Scientist: The target is a phosphoglycerate mutase-like protein from Pentapetalae: MELPDGNGWRNCQYVVVMRHGDRLDNVDPDWPASAERPSDPPLHPDGMDRAFAVGRRIREDLGSPIQRVFVSPFLRCLQTASEAVRGLCTVAYSAGDSGRVSTDAAAVDLSKIKVSVEMGLSEMLNTRAIRPNVAPKDGDFKFNVSQCESQLPAGTIDHNAEKIYKKLPDWEEPVLAARARYVDVAKALADKYPSENLLLVTHGEGVGSVFSAAMKGASVYEVDYCGFTILRRDFGFGQEQPFTPGELTNHSDSGIKFLATRA

The starting design is an 80-residue minibinder: GKPIIIEMPVLSDNPDDDPTEYEDVNLTKLSEDELDEVFQMIEDIGDFSLDDEKGKKNKDGLTKKQMVRKLAKKIKRLLS

A model of the two together, with the target as the first chain:
């Protein structure tokens, strides 16, 4: 049972790690041929709808507010975060005779959420994740932070948020290094913002890596669009700050398929 | 000992269908050799990115969906 407190302090922290929604290039295979950035497909409209709905579901499942969102610079992740934030922050629909209000006019309160781009949540920068024929020839993805931020809900950007990765890893990132990166970023952000519940919007490999780290012995083979894991860690009462947080453990998940082994 | 569980799609007769239901399958009674086969197939699926492009095929000409279906069929055979 959670109770409001006036200082925002909590006994636990939730960290949600979520995959982006449905990719346009998976529906329109001709899209990359005419794209300026063929390695950076946007969401399909179904992916927009899914992201909004999953944002609503996370709010209901968690029962506590998300205060801070970090997102991969890839366009599909930025769009997912924007829609998920709208879902998280929908306050109520008006009921009544004239209650027919478009979703564009729905009551959304963005005043208590902060969003930041985190380069460390990027896709694996290798040919397993990004086909050579769409990857930049020089390995430079040329993400522009201001352009990335323009995809996010107005007024939510925290320009002072700590960045774990100031730039992308080098192209041809080893798979094991990428998997470690996701785990390290998730832990580092949780450590930096221990009094806040976090949403990390990233790629399937990021969700899978963080999930496997928290649910030891799990081998993930599939992460659905907008699939997510909710991690939890507890804080001990005792001495003054700083106190030692517990490990991030799996609290719940949706859309993650895995084999769990003990041997 | 401790159970070994995998969540697998419930296969429809049409291999092109996306799965609509999943079930937990207990693999604990499989032999070590049989479990090694299952783990190898999961590793082969892991050669696809978890952020994959739809329709991408592995060296055997199979998509990820086809590999997952193959895994589910293999597990069914091993448990029969």

What does the site look like?

Colleague: The target offers strands around Tyr221 and Lys257 to Thr261, a helix carrying Gly204 and Glu205, and arginine-rich loops. The binder lays its first strand and both helices against the strands, while a loop bearing its Leu50 reaches target Glu205. All structures and outcomes here are computed predictions, not measurements.

Scientist: Is P9I/D52N bad news for binding?

Colleague: Neither good nor bad, by prediction. Binder position 9 loses a glancing contact with target Tyr221, and position 52 trades one set of faint contacts for another. Neither holds much in this pose. The start remains our baseline, the best design so far.

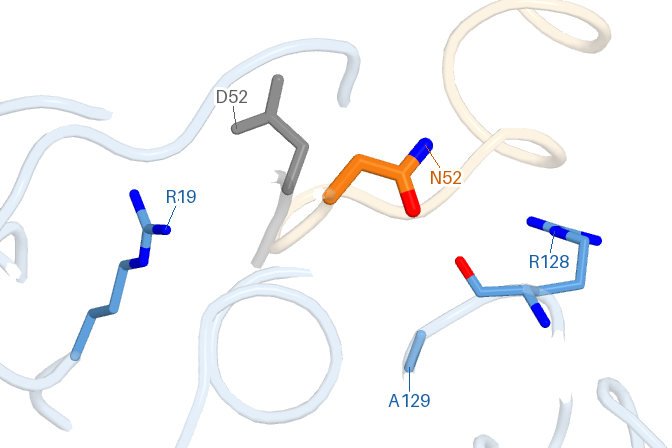
D52N near target Arg19, Arg128 and Ala129, with the old side chain gray, the new one orange and target residues blue. These views use one predicted model apiece and draw its polar contacts as dashes; the discussion ignores those that don't recur across predictions.

Scientist: True or false: G46Q/K65R binds less tightly than the baseline.

Colleague: False; it is predicted to bind far more tightly and becomes the baseline. Binder Gly46 made a backbone hydrogen bond to target Arg128; Gln46 makes one to Arg179 and rests against Ser219. Binder Arg65 forms a salt bridge with target Glu222, where lysine had no steady partner. The pose also shifts, so the credit can't be divided.

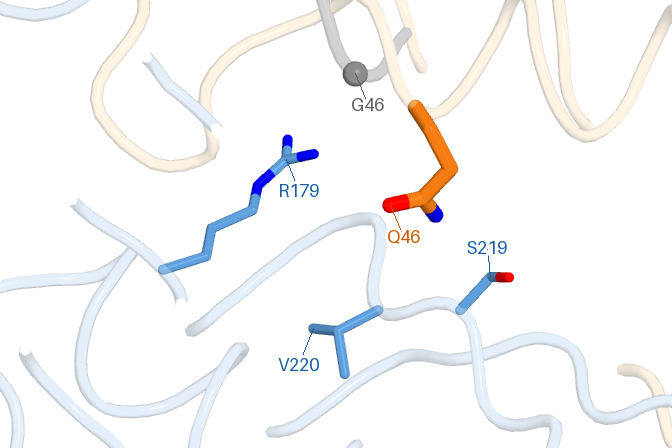
G46Q with target Arg179, Ser219 and Val220.

Scientist: Pick the word for binding with I5L/R65A: stronger or weaker?

Colleague: Weaker, in the model. Alanine can't make the salt bridge to target Glu222. The pose shifts too, moving binder residue 5's backbone pairing from target Arg262 to Ala260. Either change could be responsible.

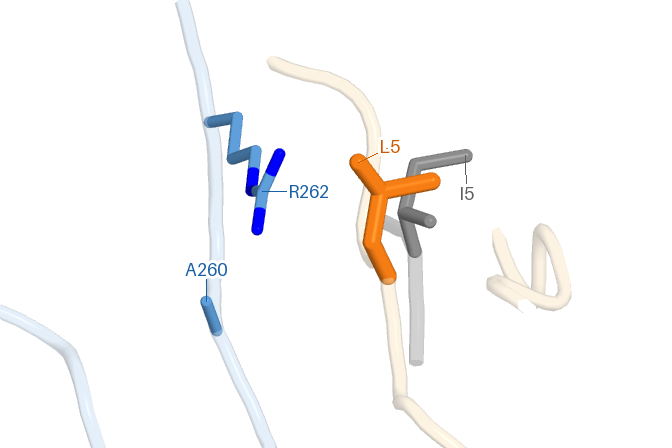
I5L with target Ala260 and Arg262, the old binder laid onto the new pose.

Scientist: I only have budget for variants that improve binding. Does E7I/P9V qualify?

Colleague: It doesn't; predicted binding falls sharply. Binder Ile7 keeps the backbone pairing with target Ala260 but replaces a salt bridge to Arg262 with packing. Binder Val9 only grazes target Tyr221, which proline now sits against, so that lost fit may contribute.

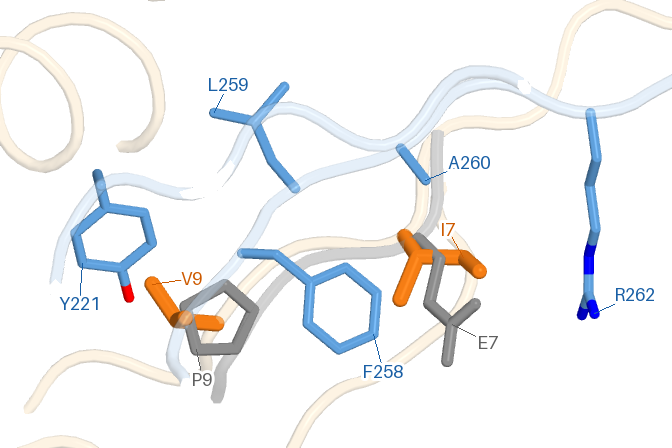
E7I/P9V with target Tyr221, Phe258, Ala260 and Arg262.

Scientist: Would Y22M/L50K count as affinity maturation?

Colleague: No, it severely erodes predicted affinity. Binder Tyr22 lay against target Phe258 and hydrogen-bonded to its backbone, while binder Leu50 nestled among target Gly204, Glu205 and Val220 to Glu222. The variant has no reliable pose, so its contacts can't tell us which substitution hurts.

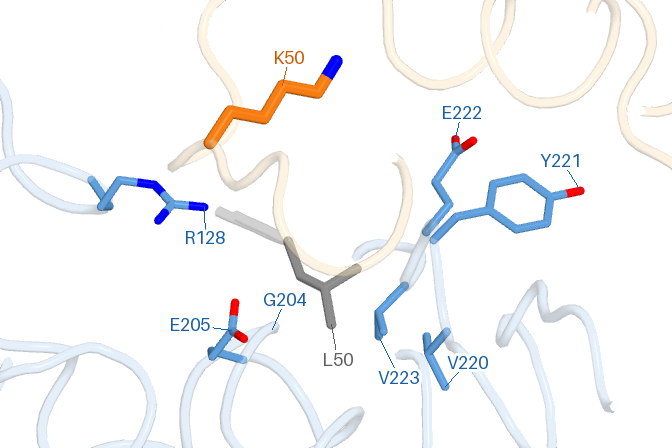
L50K laid onto the earlier design's pose, near target Gly204, Glu205, Val220 and Tyr221.

Scientist: Does K2R/P19I spell bad news?

Colleague: Yes, very bad news for modelled binding. Binder Arg2 mostly loses lysine's contact with target Ala263, while Ile19 keeps proline's contact with target Lys257 and adds Tyr221. The neighboring binder Asp18 stops packing against Lys257, but these modest changes don't explain so large a drop.

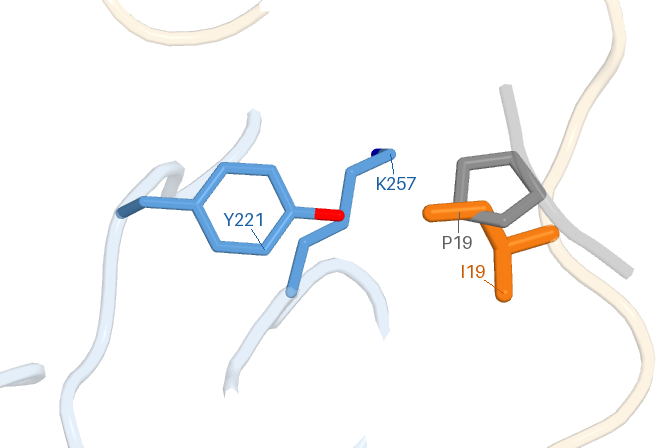
P19I with target Tyr221 and Lys257.

Scientist: True or false: P9M/Y22L loosens the binder's hold.

Colleague: True; the predicted hold is far looser, and no dependable pose emerges. The binder gives up both the proline against target Tyr221 and the tyrosine against target Phe258. Those rings may help seat its strands, though their effects aren't separated.

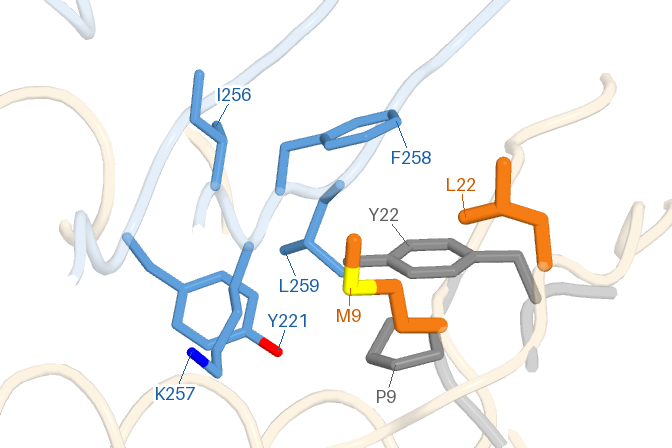
P9M/Y22L with target Tyr221 and Ile256 to Leu259.

Scientist: Stronger or weaker with I5L/L50R?

Colleague: Much weaker, by prediction. Binder residue 5 loses its backbone bond to target Arg262. Binder Arg50 gains a salt bridge with target Glu205, but leaves Tyr221 and Glu222 and approaches the positive Arg179. Alongside the lysine variant, this suggests the pocket dislikes positive charge, although both variants carry a second substitution.

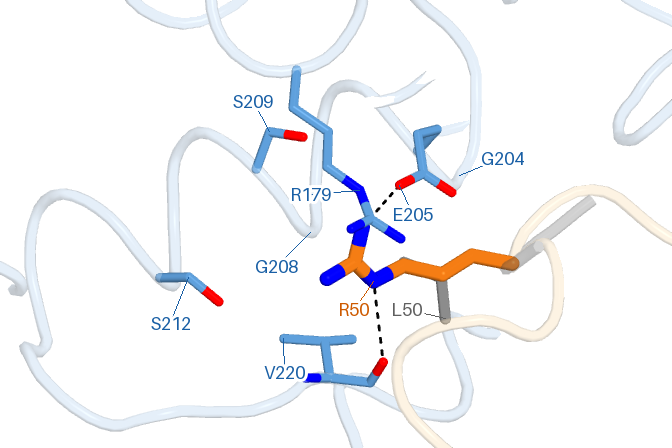
L50R with target Arg179, Glu205, Gly208 and Val220.

Scientist: Does I5V/I45R earn a place in my budget?

Colleague: No; computed binding goes down. Binder Ile45 only brushed the target, whereas arginine hydrogen-bonds to the target's Val220 backbone and touches Tyr221, at the price of nearing Arg179. The pose shifts, and binder Val5 lacks the pairing with target Arg262. Repulsion or lost pairing may outweigh the additions.

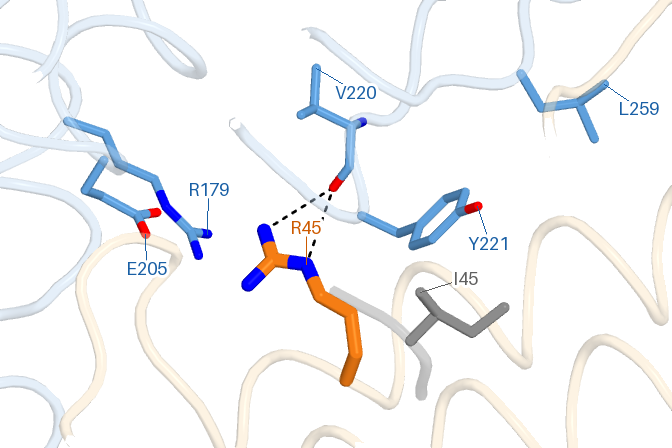
I45R with target Arg179, Val220 and Tyr221.

Scientist: Is L50I/E53G an affinity-maturing change?

Colleague: Yes, predicted affinity improves, and this becomes the baseline. Binder Ile50 keeps leucine's backbone bond to target Glu205 and most of its packing. Binder Gly53 gives up a salt bridge with target Arg131, while binder Ile42 and Ile45 settle against target Leu259. Glycine might let the loop relax, but neither substitution is tested alone here.

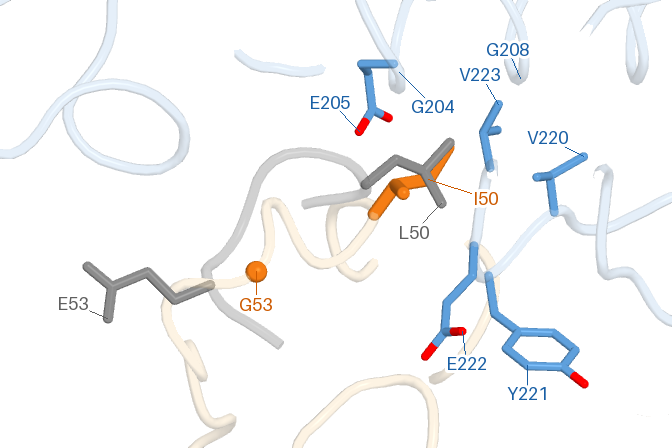
L50I/E53G with target Glu205 and Val220 to Val223.

Scientist: Should I expect bad news from E7Y/I50M?

Colleague: Neither good nor bad is predicted, so the baseline stays. Binder Tyr7 loses the salt bridge to target Arg262 but covers Phe258, Ala260 and Arg262. Binder Met50 adds target Gly204 and Val223 to isoleucine's contacts, with no net benefit for the pair.

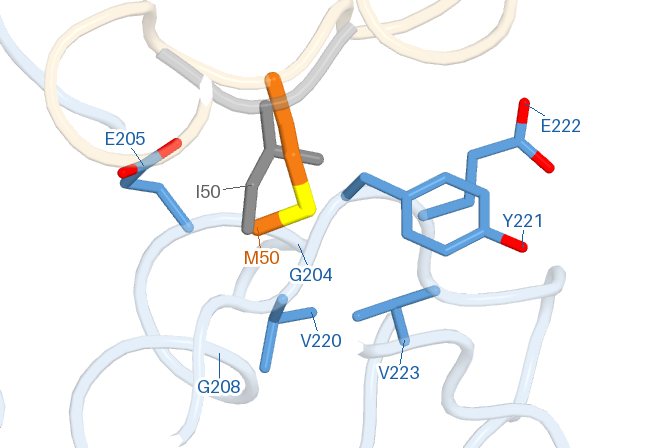
I50M with target Gly204, Glu205 and Val220 to Val223.

Scientist: True or false: E7F/S49P binds less tightly than the baseline.

Colleague: False; it is modelled to bind more tightly, and both substitutions carry forward. Binder Phe7 trades the salt bridge for a ring across target Phe258, Ala260 and Arg262. Where binder Ser49 skimmed the surface, proline presses against target Met124, Arg128 and Val175 and may stiffen the loop. Since tyrosine made similar contacts at position 7 without a gain, I suspect the proline, though that is an inference.

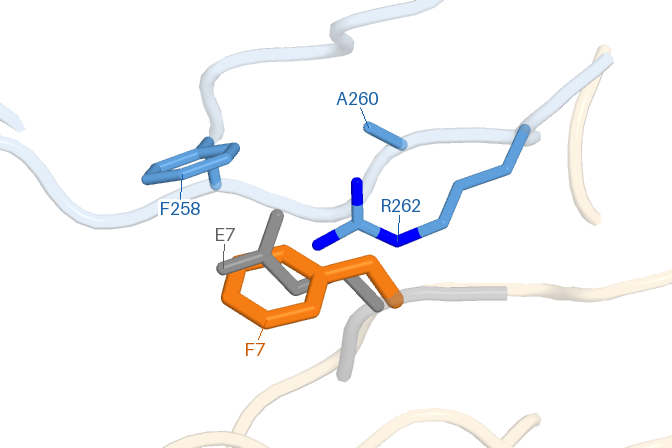
E7F with target Phe258, Ala260 and Arg262.

Scientist: Which word fits F7M/K56W, stronger or weaker?

Colleague: Neither; predicted binding is about equal. Binder Met7 retains the backbone pairing but packs only against target Phe258. Binder Lys56 touched target Thr127 and Arg128, and tryptophan extends to Arg131. The changes may offset each other or simply matter little.

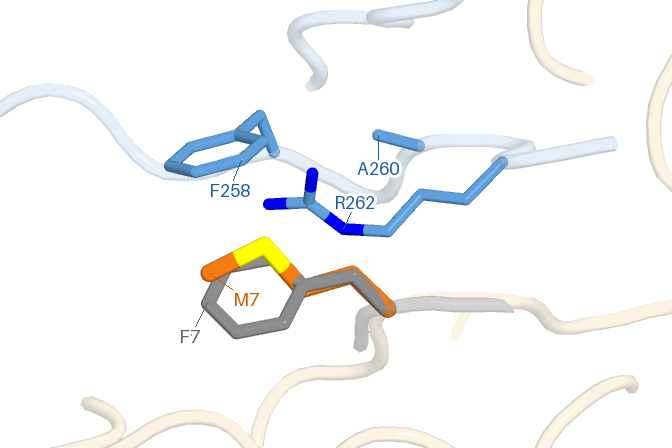
F7M with target Phe258, Ala260 and Arg262.

Scientist: Would F39H/D47T qualify for my budget?

Colleague: It wouldn't; expected binding is flat. Before and after, binder residue 39 hardly reaches target Thr261, and binder residue 47 hardly reaches target Arg179. Both appear peripheral in this pose.

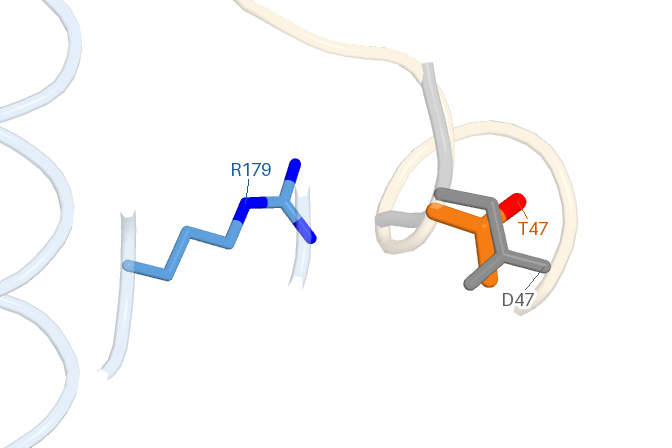
D47T with target Arg179.

Scientist: Does F7Y/I50L mature affinity?

Colleague: No, computed affinity stays level. Binder Tyr7 makes the same contacts as phenylalanine, and Leu50 fills much the same pocket as isoleucine. That hints that the earlier L50I/E53G gain owed something to the glycine.

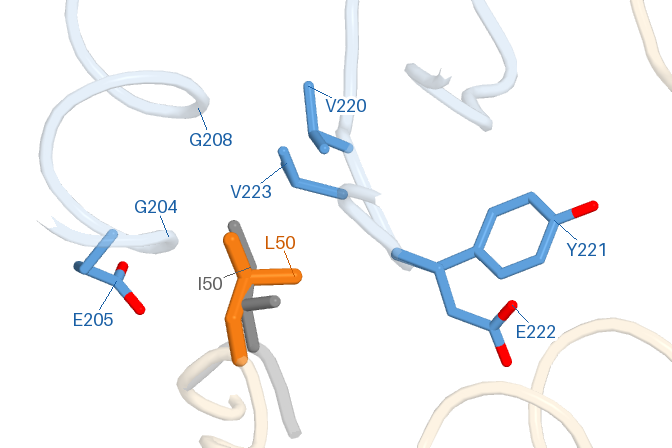
I50L with target Gly204, Glu205, Val220 and Tyr221.

Scientist: Is F7Y/K56Y bad news for the binder?

Colleague: No, its predicted binding hardly moves. The added hydroxyl at binder position 7 again finds no new partner. Binder Tyr56 loses lysine's hydrogen bond to the target's Thr127 backbone and lies against Arg128 and Arg131, so this position seems tolerant.

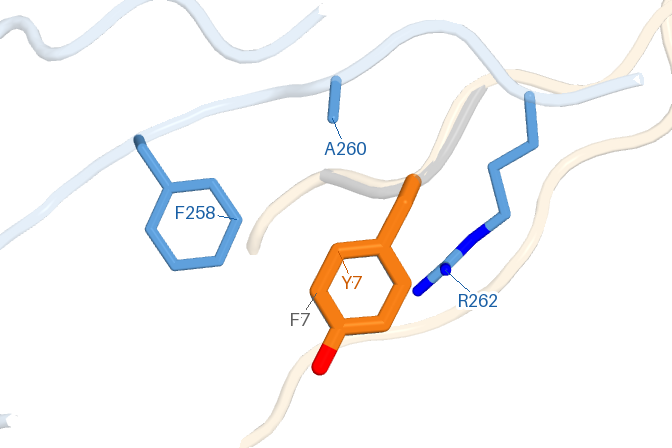
F7Y with target Phe258, Ala260 and Arg262.

Scientist: True or false: I5W/Y22F binds less tightly.

Colleague: True, according to the prediction. Binder Trp5 keeps its backbone bond to target Arg262 but loses the packing there. Without the hydroxyl, binder Phe22 loses the hydrogen bond to the target's Phe258 backbone and contacts Tyr221 and Lys257 instead. Binder Pro9 also comes off Tyr221. The hydroxyl may position the ring, though tryptophan could share the blame.

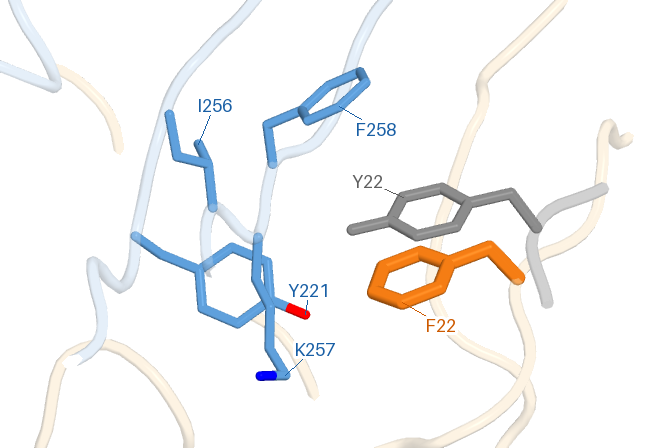
Y22F with target Tyr221, Lys257 and Phe258.

Scientist: Which design comes out best overall?

Colleague: The one carrying E7F/G46Q/S49P/L50I/E53G/K65R. Its interface is confidently modelled, and its predicted binding is far better than the start's: GKPIIIFMPVLSDNPDDDPTEYEDVNLTKLSEDELDEVFQMIEDIQDFPIDDGKGKKNKDGLTKRQMVRKLAKKIKRLLS

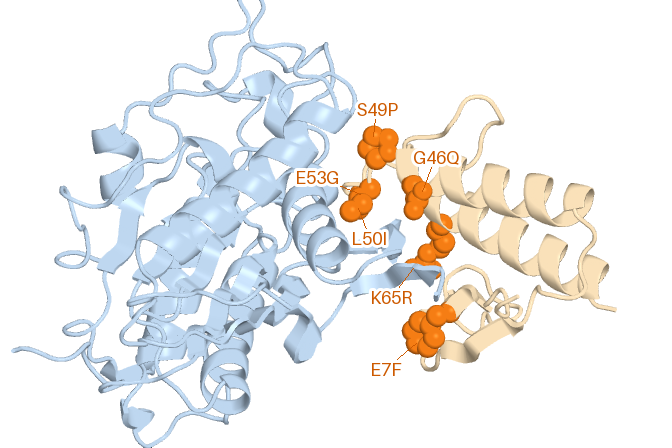
The final complex, with the target pale blue, the binder pale orange and side chains that differ from the start as orange spheres.

Scientist: So what does this target want from a binder?

Colleague: The predictions favor a strand that pairs through binder positions 5 and 7 with target Arg262 and Ala260. Isoleucine suits position 5, while phenylalanine, tyrosine or methionine serves at 7. Nearby, they favor binder Pro9 against target Tyr221 and binder Tyr22 bonded to the backbone of target Phe258.

In the binder's loop, they favor proline at 49 and a hydrophobic isoleucine, leucine or methionine at 50, between target Glu205 and Val220, with glycine at 53. From the helices, they favor Gln46 against target Ser219 and Arg65 paired with target Glu222. Binder positions 39, 47 and 56 look permissive.

They disfavor positive charge at binder positions 45 and 50, near target Arg179, and replacing Ile5, Tyr22 or a well-seated Pro9. Because the substitutions come in pairs, each single-position preference remains an inference.